Design review: a three-helix minibinder against a bacterial GrpE

The target is the protein GrpE from a Bryobacteraceae bacterium, possibly one domain of it. GrpE proteins are nucleotide exchange factors that work with the chaperone DnaK.

Target sequence: MDENQQSTVVETPDSAESALDPETTAGTPQELLELRQSKAELQDRILRLQAEFDNFRKRTERERMEYAEFAGEMTIRAILPMLDDFERALKAAAGAENELVRGIELIYGRMLESLAKQGLESVSSLGNQFDPHLHEAIGRIESAEHQDGEILQEYQKGYRLKGRLLRPAMVQVAVRQ

The binder is a 63-residue minibinder made of three helices.

Starting design: GEEEIEEAFFLLMMAYLIVVMGFTLEDFEEMREFFDSLDPEEREEFLRELAEFILEYIEEEDQ

Every structure and every binding effect described here was computed, not measured, so whether any of these designs really binds is unknown.

The starting design sat against a mostly helical surface of the target. Along the binder's first helix, Ile5, Ala8, Phe9, Leu12, Met13, Tyr16 and Val19 faced a largely greasy strip of the target that included Ile79, Asp85, Phe86, Ala89, Ile104 and Ile107. The second helix placed Phe34 against the target's Arg45 and Leu49. The third helix combined nonpolar contacts, such as binder Leu47 on target Leu100 and binder Ile54 on target Ile107, with charge pairs: binder Glu56 and Glu60 with target Arg57, and binder Asp62 with target Arg110.

The review begins with M13L and A51V, made together. Met13, in the first helix, lay against the target's Ile104 and Ile107, while Ala51, in the third, only grazed Leu100 and Ile107. The effect of M13L and A51V on binding, judged against the template, was predicted to be an improvement, and both changes were carried forward. Leu13 kept Ile107 but gave up Ile104, while Val51 now rested on Gly103, Ile104 and Ile107. The added nonpolar surface of valine probably suited this greasy patch, though the two changes were not separated.

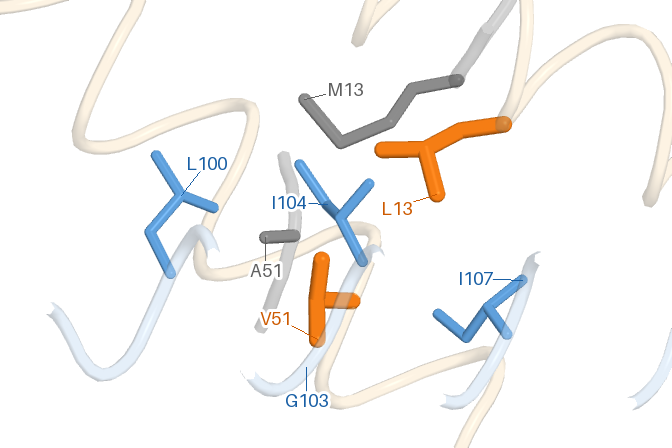
Close-up of M13L and A51V, with the old side chains gray, the new ones orange and the target's Leu100, Gly103, Ile104 and Ile107 blue. These views use one predicted model apiece and draw its polar contacts as dashes; the text follows the consensus of the predictions, so the two can differ.

The next variant carried R48A. Arg48, in the binder's third helix, hydrogen-bonded to the target's Asn98 and lay along Leu100. The binder with R48A was modelled as a comparable hit to the template, which stayed as it was. Ala48 kept only a light touch on Leu100, and the hydrogen bond was gone. That polar contact may have been adding little on balance.

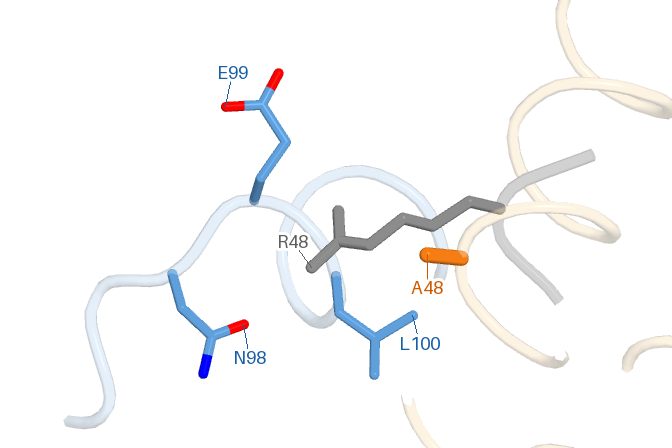
Close-up of R48A, with the target's Asn98, Glu99 and Leu100.

L13Y and L50D were then made together. Leu13 sat on the target's Ile107, and Leu50, in the third helix, sat on the target's Phe53. Predicted affinity for the L13Y and L50D variant went down sharply, and the template was kept. The model could not place this binder reliably, so there were no new contacts to read. A bulky, partly polar tyrosine at 13 and a charge at 50 were both plausible causes, and this variant could not tell them apart.

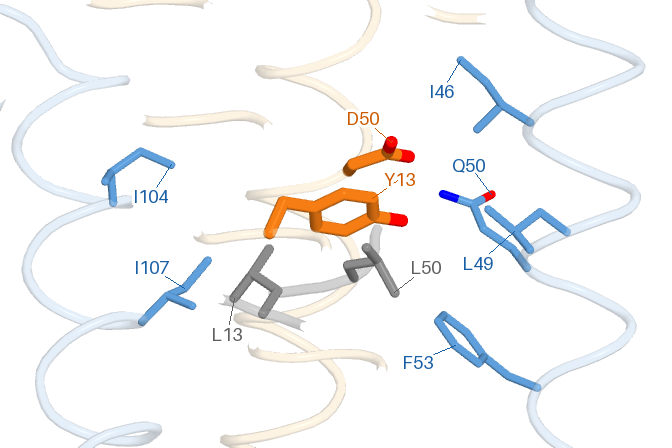
Close-up of L13Y and L50D, with the target's Ile46, Leu49, Gln50, Phe53, Ile104 and Ile107.

Let's talk about E4L, L13F and D27N. Glu4, near the start of the first helix, had no lasting contact with the target. Leu13 sat on Ile107, and Asp27, in the second helix, touched the target's Phe56 and paired with the charge of Arg59. Together the changes were predicted to hurt binding badly, and none was kept. Again the model gave no dependable placement. The larger aromatic ring at 13 may have fitted poorly, but losing the negative charge at 27 could also have contributed.

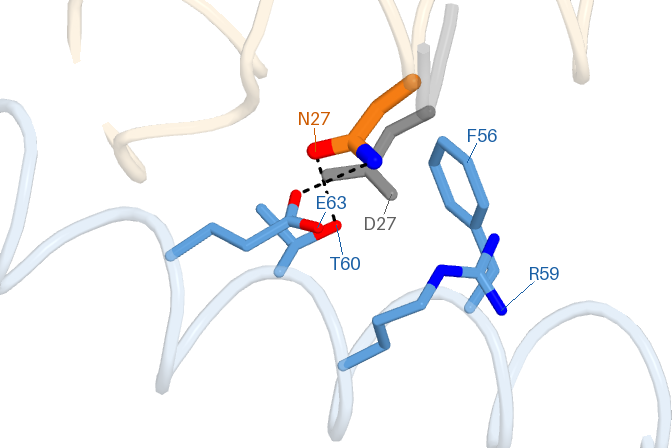
Close-up of D27N, with the target's Phe56, Arg59, Thr60 and Glu63.

Position 27 came up again in a variant with D27E, F28L and L55E. Asp27 held the same contacts with the target's Phe56 and Arg59, Phe28 brushed Met82, and Leu55, in the third helix, lay on Ile107. The effect of D27E, F28L and L55E on binding, judged against the template, was predicted to be neutral, so the template did not change. Glu27 and Leu28 had no steady partner on the target, and Glu55 only skimmed Gly103 and Leu106. Binder Glu30 also lost its charge pair with Arg59. Elsewhere Leu13 gained Ile104 and Glu42 gained Leu42, which may have offset the losses.

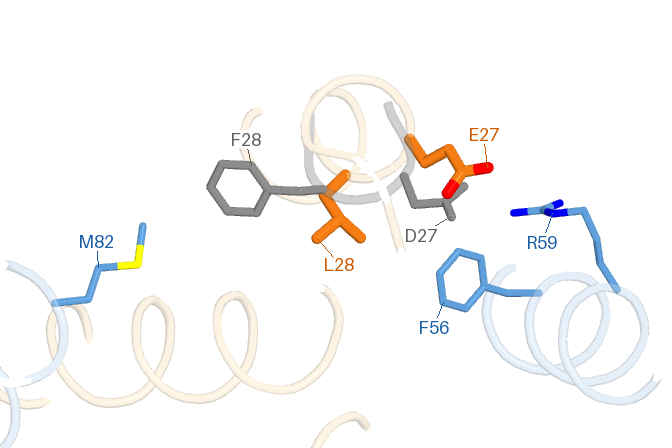
Close-up of D27E and F28L, with the target's Phe56, Arg59 and Met82.

The following variant combined A8L, E42K and D62E. Ala8, in the first helix, rested on the target's Asp85. Glu42, in the third, paired with Arg45, and Asp62, near the binder's end, paired with Arg110. The binder with A8L, E42K and D62E was predicted to be a far weaker hit than the template, and the changes were dropped. Leu8 reached both Asp85 and Ala89, and Glu62 kept the pair with Arg110. Lys42, however, moved to Ser38, and binder residues Leu11, Leu12 and Ala15 each lost a contact. Placing a positive charge near the target's Arg45 was a likely problem, but the larger side chain at 8 remained a suspect too.

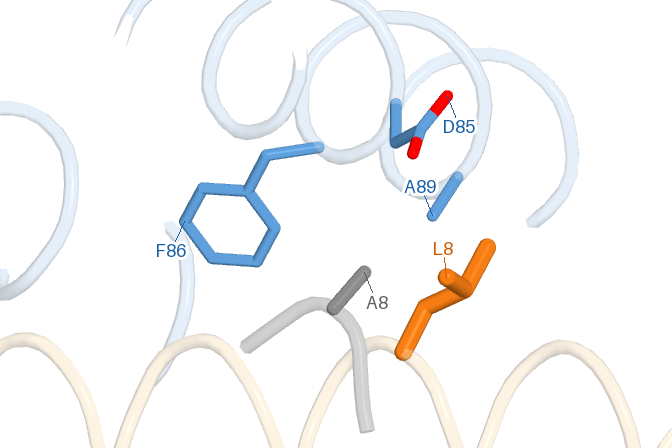
Close-up of A8L, with the target's Asp85, Phe86 and Ala89.

E4Q, L38F and E49D came next. Glu4 had no steady contact, Leu38, in a loop, lightly met the target's Arg45 and Leu49, and Glu49, in the third helix, lightly met Phe53. Predicted affinity for the E4Q, L38F and E49D variant stayed about the same, and the template stood. Gln4 and Asp49 had no steady partner, and Phe38 only grazed the target's Arg48. With so little contact at these positions before or after, a small effect was unsurprising.

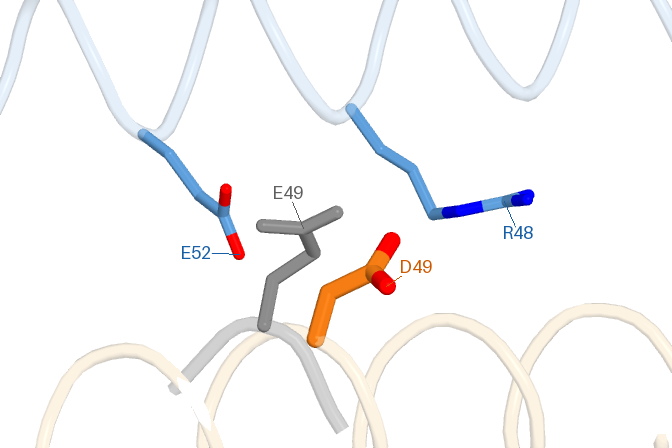
Close-up of E49D, with the target's Arg48 and Glu52.

Let's talk about A8P, F23L and D62W. Ala8 rested on the target's Asp85, Phe23, in the loop after the first helix, lay on Phe56 and Thr60, and Asp62 paired with Arg110. In the model the set did not noticeably change binding, and the template was retained. Pro8 touched Asp85 and Ala89, Leu23 kept only Phe56, and Trp62 merely brushed Arg110. The charge pairs of binder Glu30 with Arg59 and Glu56 with Arg57 also disappeared. Binder Leu17 and Phe53 both gained the target's Phe56, and this nonpolar contact may have made up for the lost charge pairs.

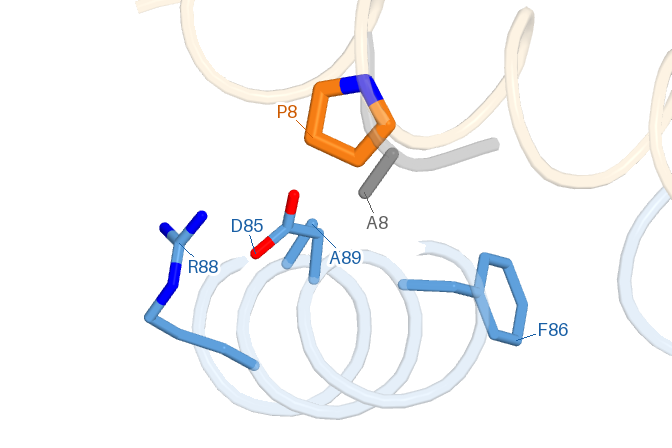
Close-up of A8P, with the target's Asp85, Phe86, Arg88 and Ala89.

L50D was then tried alone. Leu50 sat on the target's Phe53. The effect of L50D on binding, judged against the template, was computed as neutral, and the change was not adopted. Asp50 kept only a faint contact with Phe53, while binder Met31 moved onto that same ring and Leu13 gained Ile104. Met31 may have covered for the lost leucine. Since L50D was tolerated alone, the earlier collapse alongside L13Y pointed to the tyrosine, or to the two changes acting together.

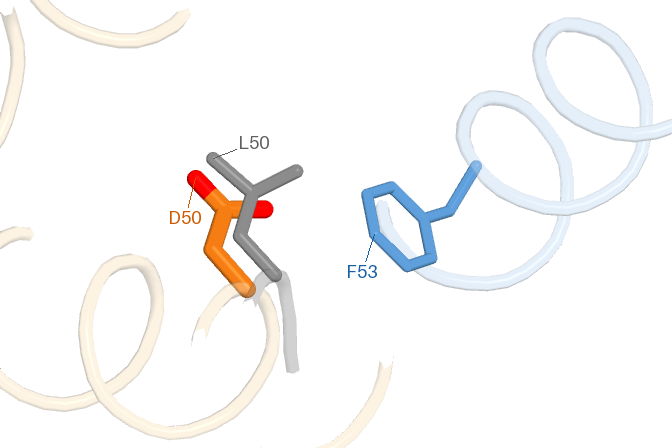
Close-up of L50D, with the target's Phe53.

Another variant carried E4A, F23L and F34Y. Glu4 had no steady contact, Phe23 lay on the target's Phe56 and Thr60, and Phe34, in the second helix, lay on Arg48, Leu49 and Glu52. The binder with E4A, F23L and F34Y was predicted to be a comparable hit to the template, which remained in place. Ala4 still had no partner, Leu23 shifted to Phe53, and Tyr34 settled on Leu42 and Arg45. Tyrosine keeps an aromatic ring, which may be why it could find new neighbours here.

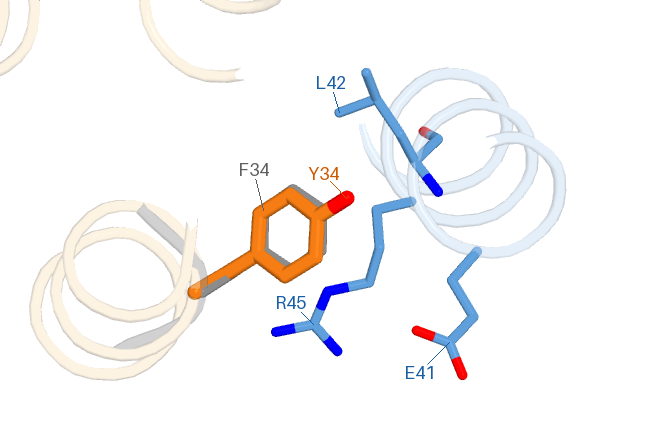
Close-up of F34Y, the old binder laid onto the new pose, with the target's Glu41, Leu42 and Arg45.

L11F and V19A, both in the first helix, were paired. Leu11 lay on the target's Met82 and Val19 on Ile79. Predicted affinity for the L11F and V19A variant stayed about the same, and neither change was kept. Phe11 still covered Met82, while Ala19 only lightly met Ala71, Ile79 and Gln118. Binder Phe9 gained Ala89. The smaller alanine probably gave up some nonpolar contact, perhaps balanced by that gain.

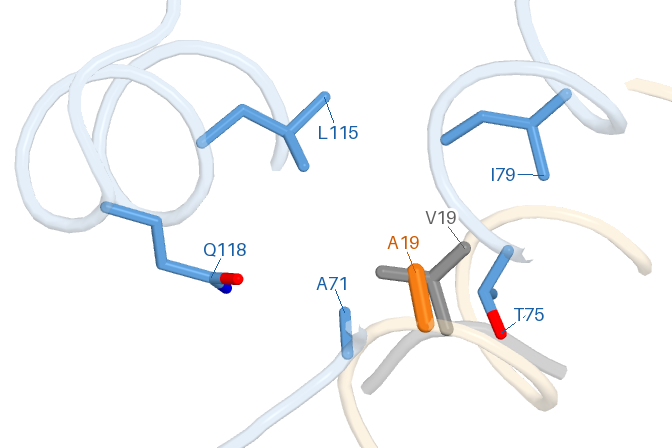
Close-up of V19A, with the target's Ala71, Thr75, Ile79, Leu115 and Gln118.

Let's talk about L12M, a single change in the middle of the first helix. Leu12 lay on the target's Phe86, Tyr108 and Met111. The model predicted that methionine helped binding, and L12M joined the template. Met12 kept all three contacts and added Ile104 and Ile107, although binder Glu30 lost its charge pair with Arg59. Methionine's longer, flexible nonpolar chain probably let it cover more of this greasy patch.

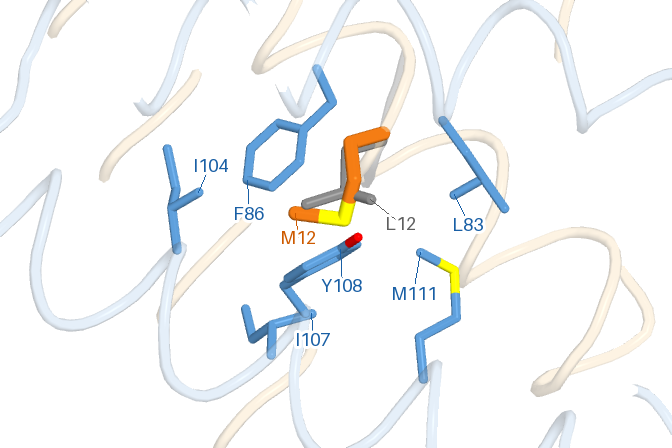
Close-up of L12M, with the target's Leu83, Phe86, Ile104, Ile107, Tyr108 and Met111.

L11S, L25F and I58Q were introduced together. Leu11 lay on the target's Met82, Leu25, at the start of the second helix, had no steady contact, and Ile58, late in the third, lay on Arg110. The effect of L11S, L25F and I58Q on binding, judged against the template, was predicted to be an improvement, and all three were carried forward. Ser11 stayed against Met82, and Phe25 now covered Ala78 and Ile79. Gln58 only brushed Arg110, and Asp62 lost its charge pair there. The large nonpolar ring at 25 was the clearest gain in contact, but no variant isolated it.

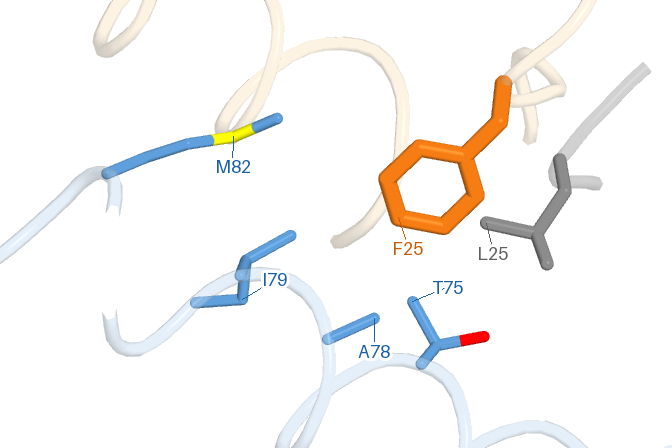
Close-up of L25F, with the target's Thr75, Ala78, Ile79 and Met82.

V20N was made alone. Val20, in the first helix, only skimmed the target's Ser114. The binder with V20N was modelled as a comparable hit to the template, so asparagine was not adopted. Asn20 formed a hydrogen bond with Ser114, but the binder shifted, and Met12 lost Ile104 and Met111. The new polar contact was probably offset by the nonpolar contact given up at Met12.

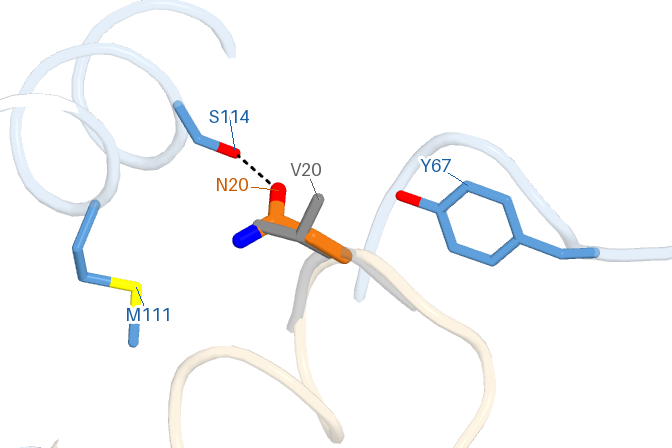
Close-up of V20N, the old binder laid onto the new pose, with the target's Tyr67, Met111 and Ser114.

Position 50 was revisited with L50M. In the current template, Leu50 only lightly met the target's Ile46. Predicted affinity for the L50M variant stayed about the same, and the template was unchanged. Met50 rested on the target's Phe53, and Glu42 regained its charge pair with Arg45, yet binder Phe53 lost the target's Gln50. The contacts did not explain why these gains counted for so little.

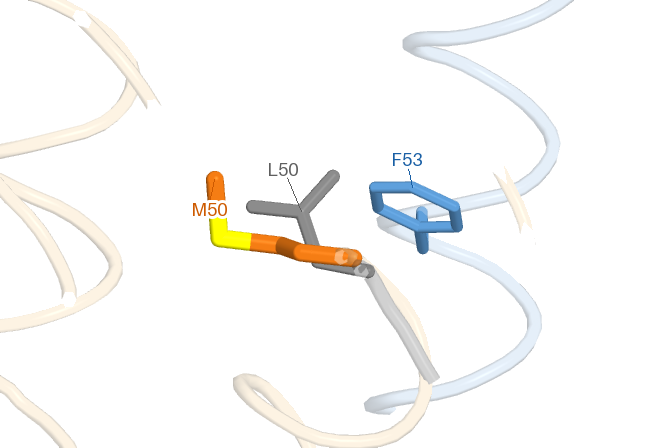
Close-up of L50M, the old binder laid onto the new pose, with the target's Phe53.

Let's talk about F28Y and R32Y, both in the second helix. Phe28 lay on the target's Met82, and Arg32 had no steady contact. The pair was predicted not to change binding appreciably, and the template was kept. Tyr28 still covered Met82, and Tyr32 found no partner. Binder Glu61 gained a charge pair with Arg64, while Phe9 lost Val101 and Phe53 lost Gln50. Keeping an aromatic ring at 28 probably preserved the contact that mattered there.

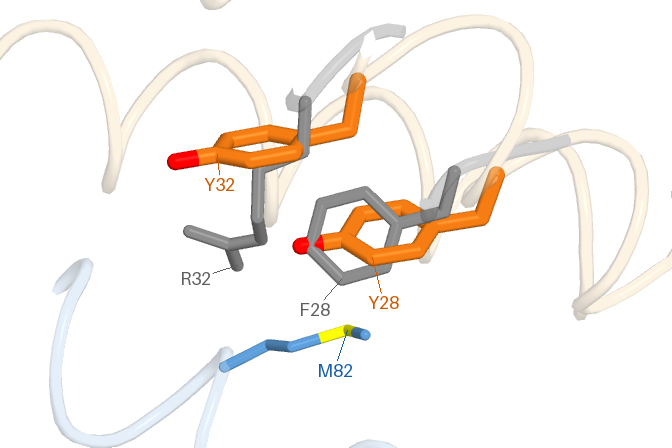
Close-up of F28Y and R32Y, with the target's Met82.

The best design overall was therefore the template carrying L11S, L12M, M13L, L25F, A51V and I58Q, predicted to bind far more strongly than the starting design.

Final design: GEEEIEEAFFSMLMAYLIVVMGFTFEDFEEMREFFDSLDPEEREEFLRELVEFILEYQEEEDQ

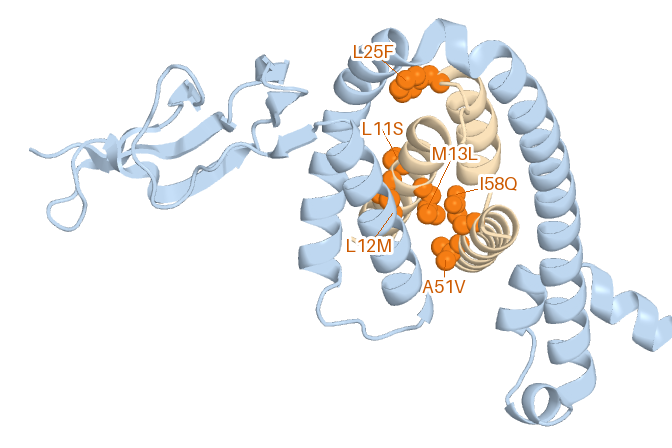
The whole final complex, with the target pale blue, the binder pale orange and the side chains that differ from the start shown as orange spheres.

What the predictions favor against this target is a first helix that lays a continuous nonpolar face on Ile79, Met82, Phe86, Ala89, Ile104, Ile107 and Met111. Binder position 12 has the firmest lesson, because methionine improved on leucine as a lone change. Position 13 seems to want a flexible, unbranched or modestly branched nonpolar chain, methionine or leucine. Both aromatic residues tried there came with a collapse, and although neither was tested alone, they are best avoided. Position 8 accepted alanine or proline, while leucine appeared only in a failed combination and stays in doubt.

On the other helices, phenylalanine at 25, over Ala78 and Ile79, and valine at 51, over Gly103 and Ile107, both belonged to improved designs, though neither was proved alone. An aromatic residue at 28 and at 34 suits Met82 and Arg45 respectively, but leucine at 28 was tolerated in one combination.

The target's arginines call for acidic or neutral neighbours. Lysine at 42, close to Arg45, is a risk, though its cost was never isolated. Individual charge pairs and hydrogen bonds, by contrast, often came and went without a predicted penalty, including those at 48 and 62. Positions 4, 11, 20 and 50 tolerated several kinds of side chain, so they offer room for adjusting other properties. The predictions favor spending effort first on nonpolar fit along the first helix, and adding polar contacts only where they do not shift the binder off that surface.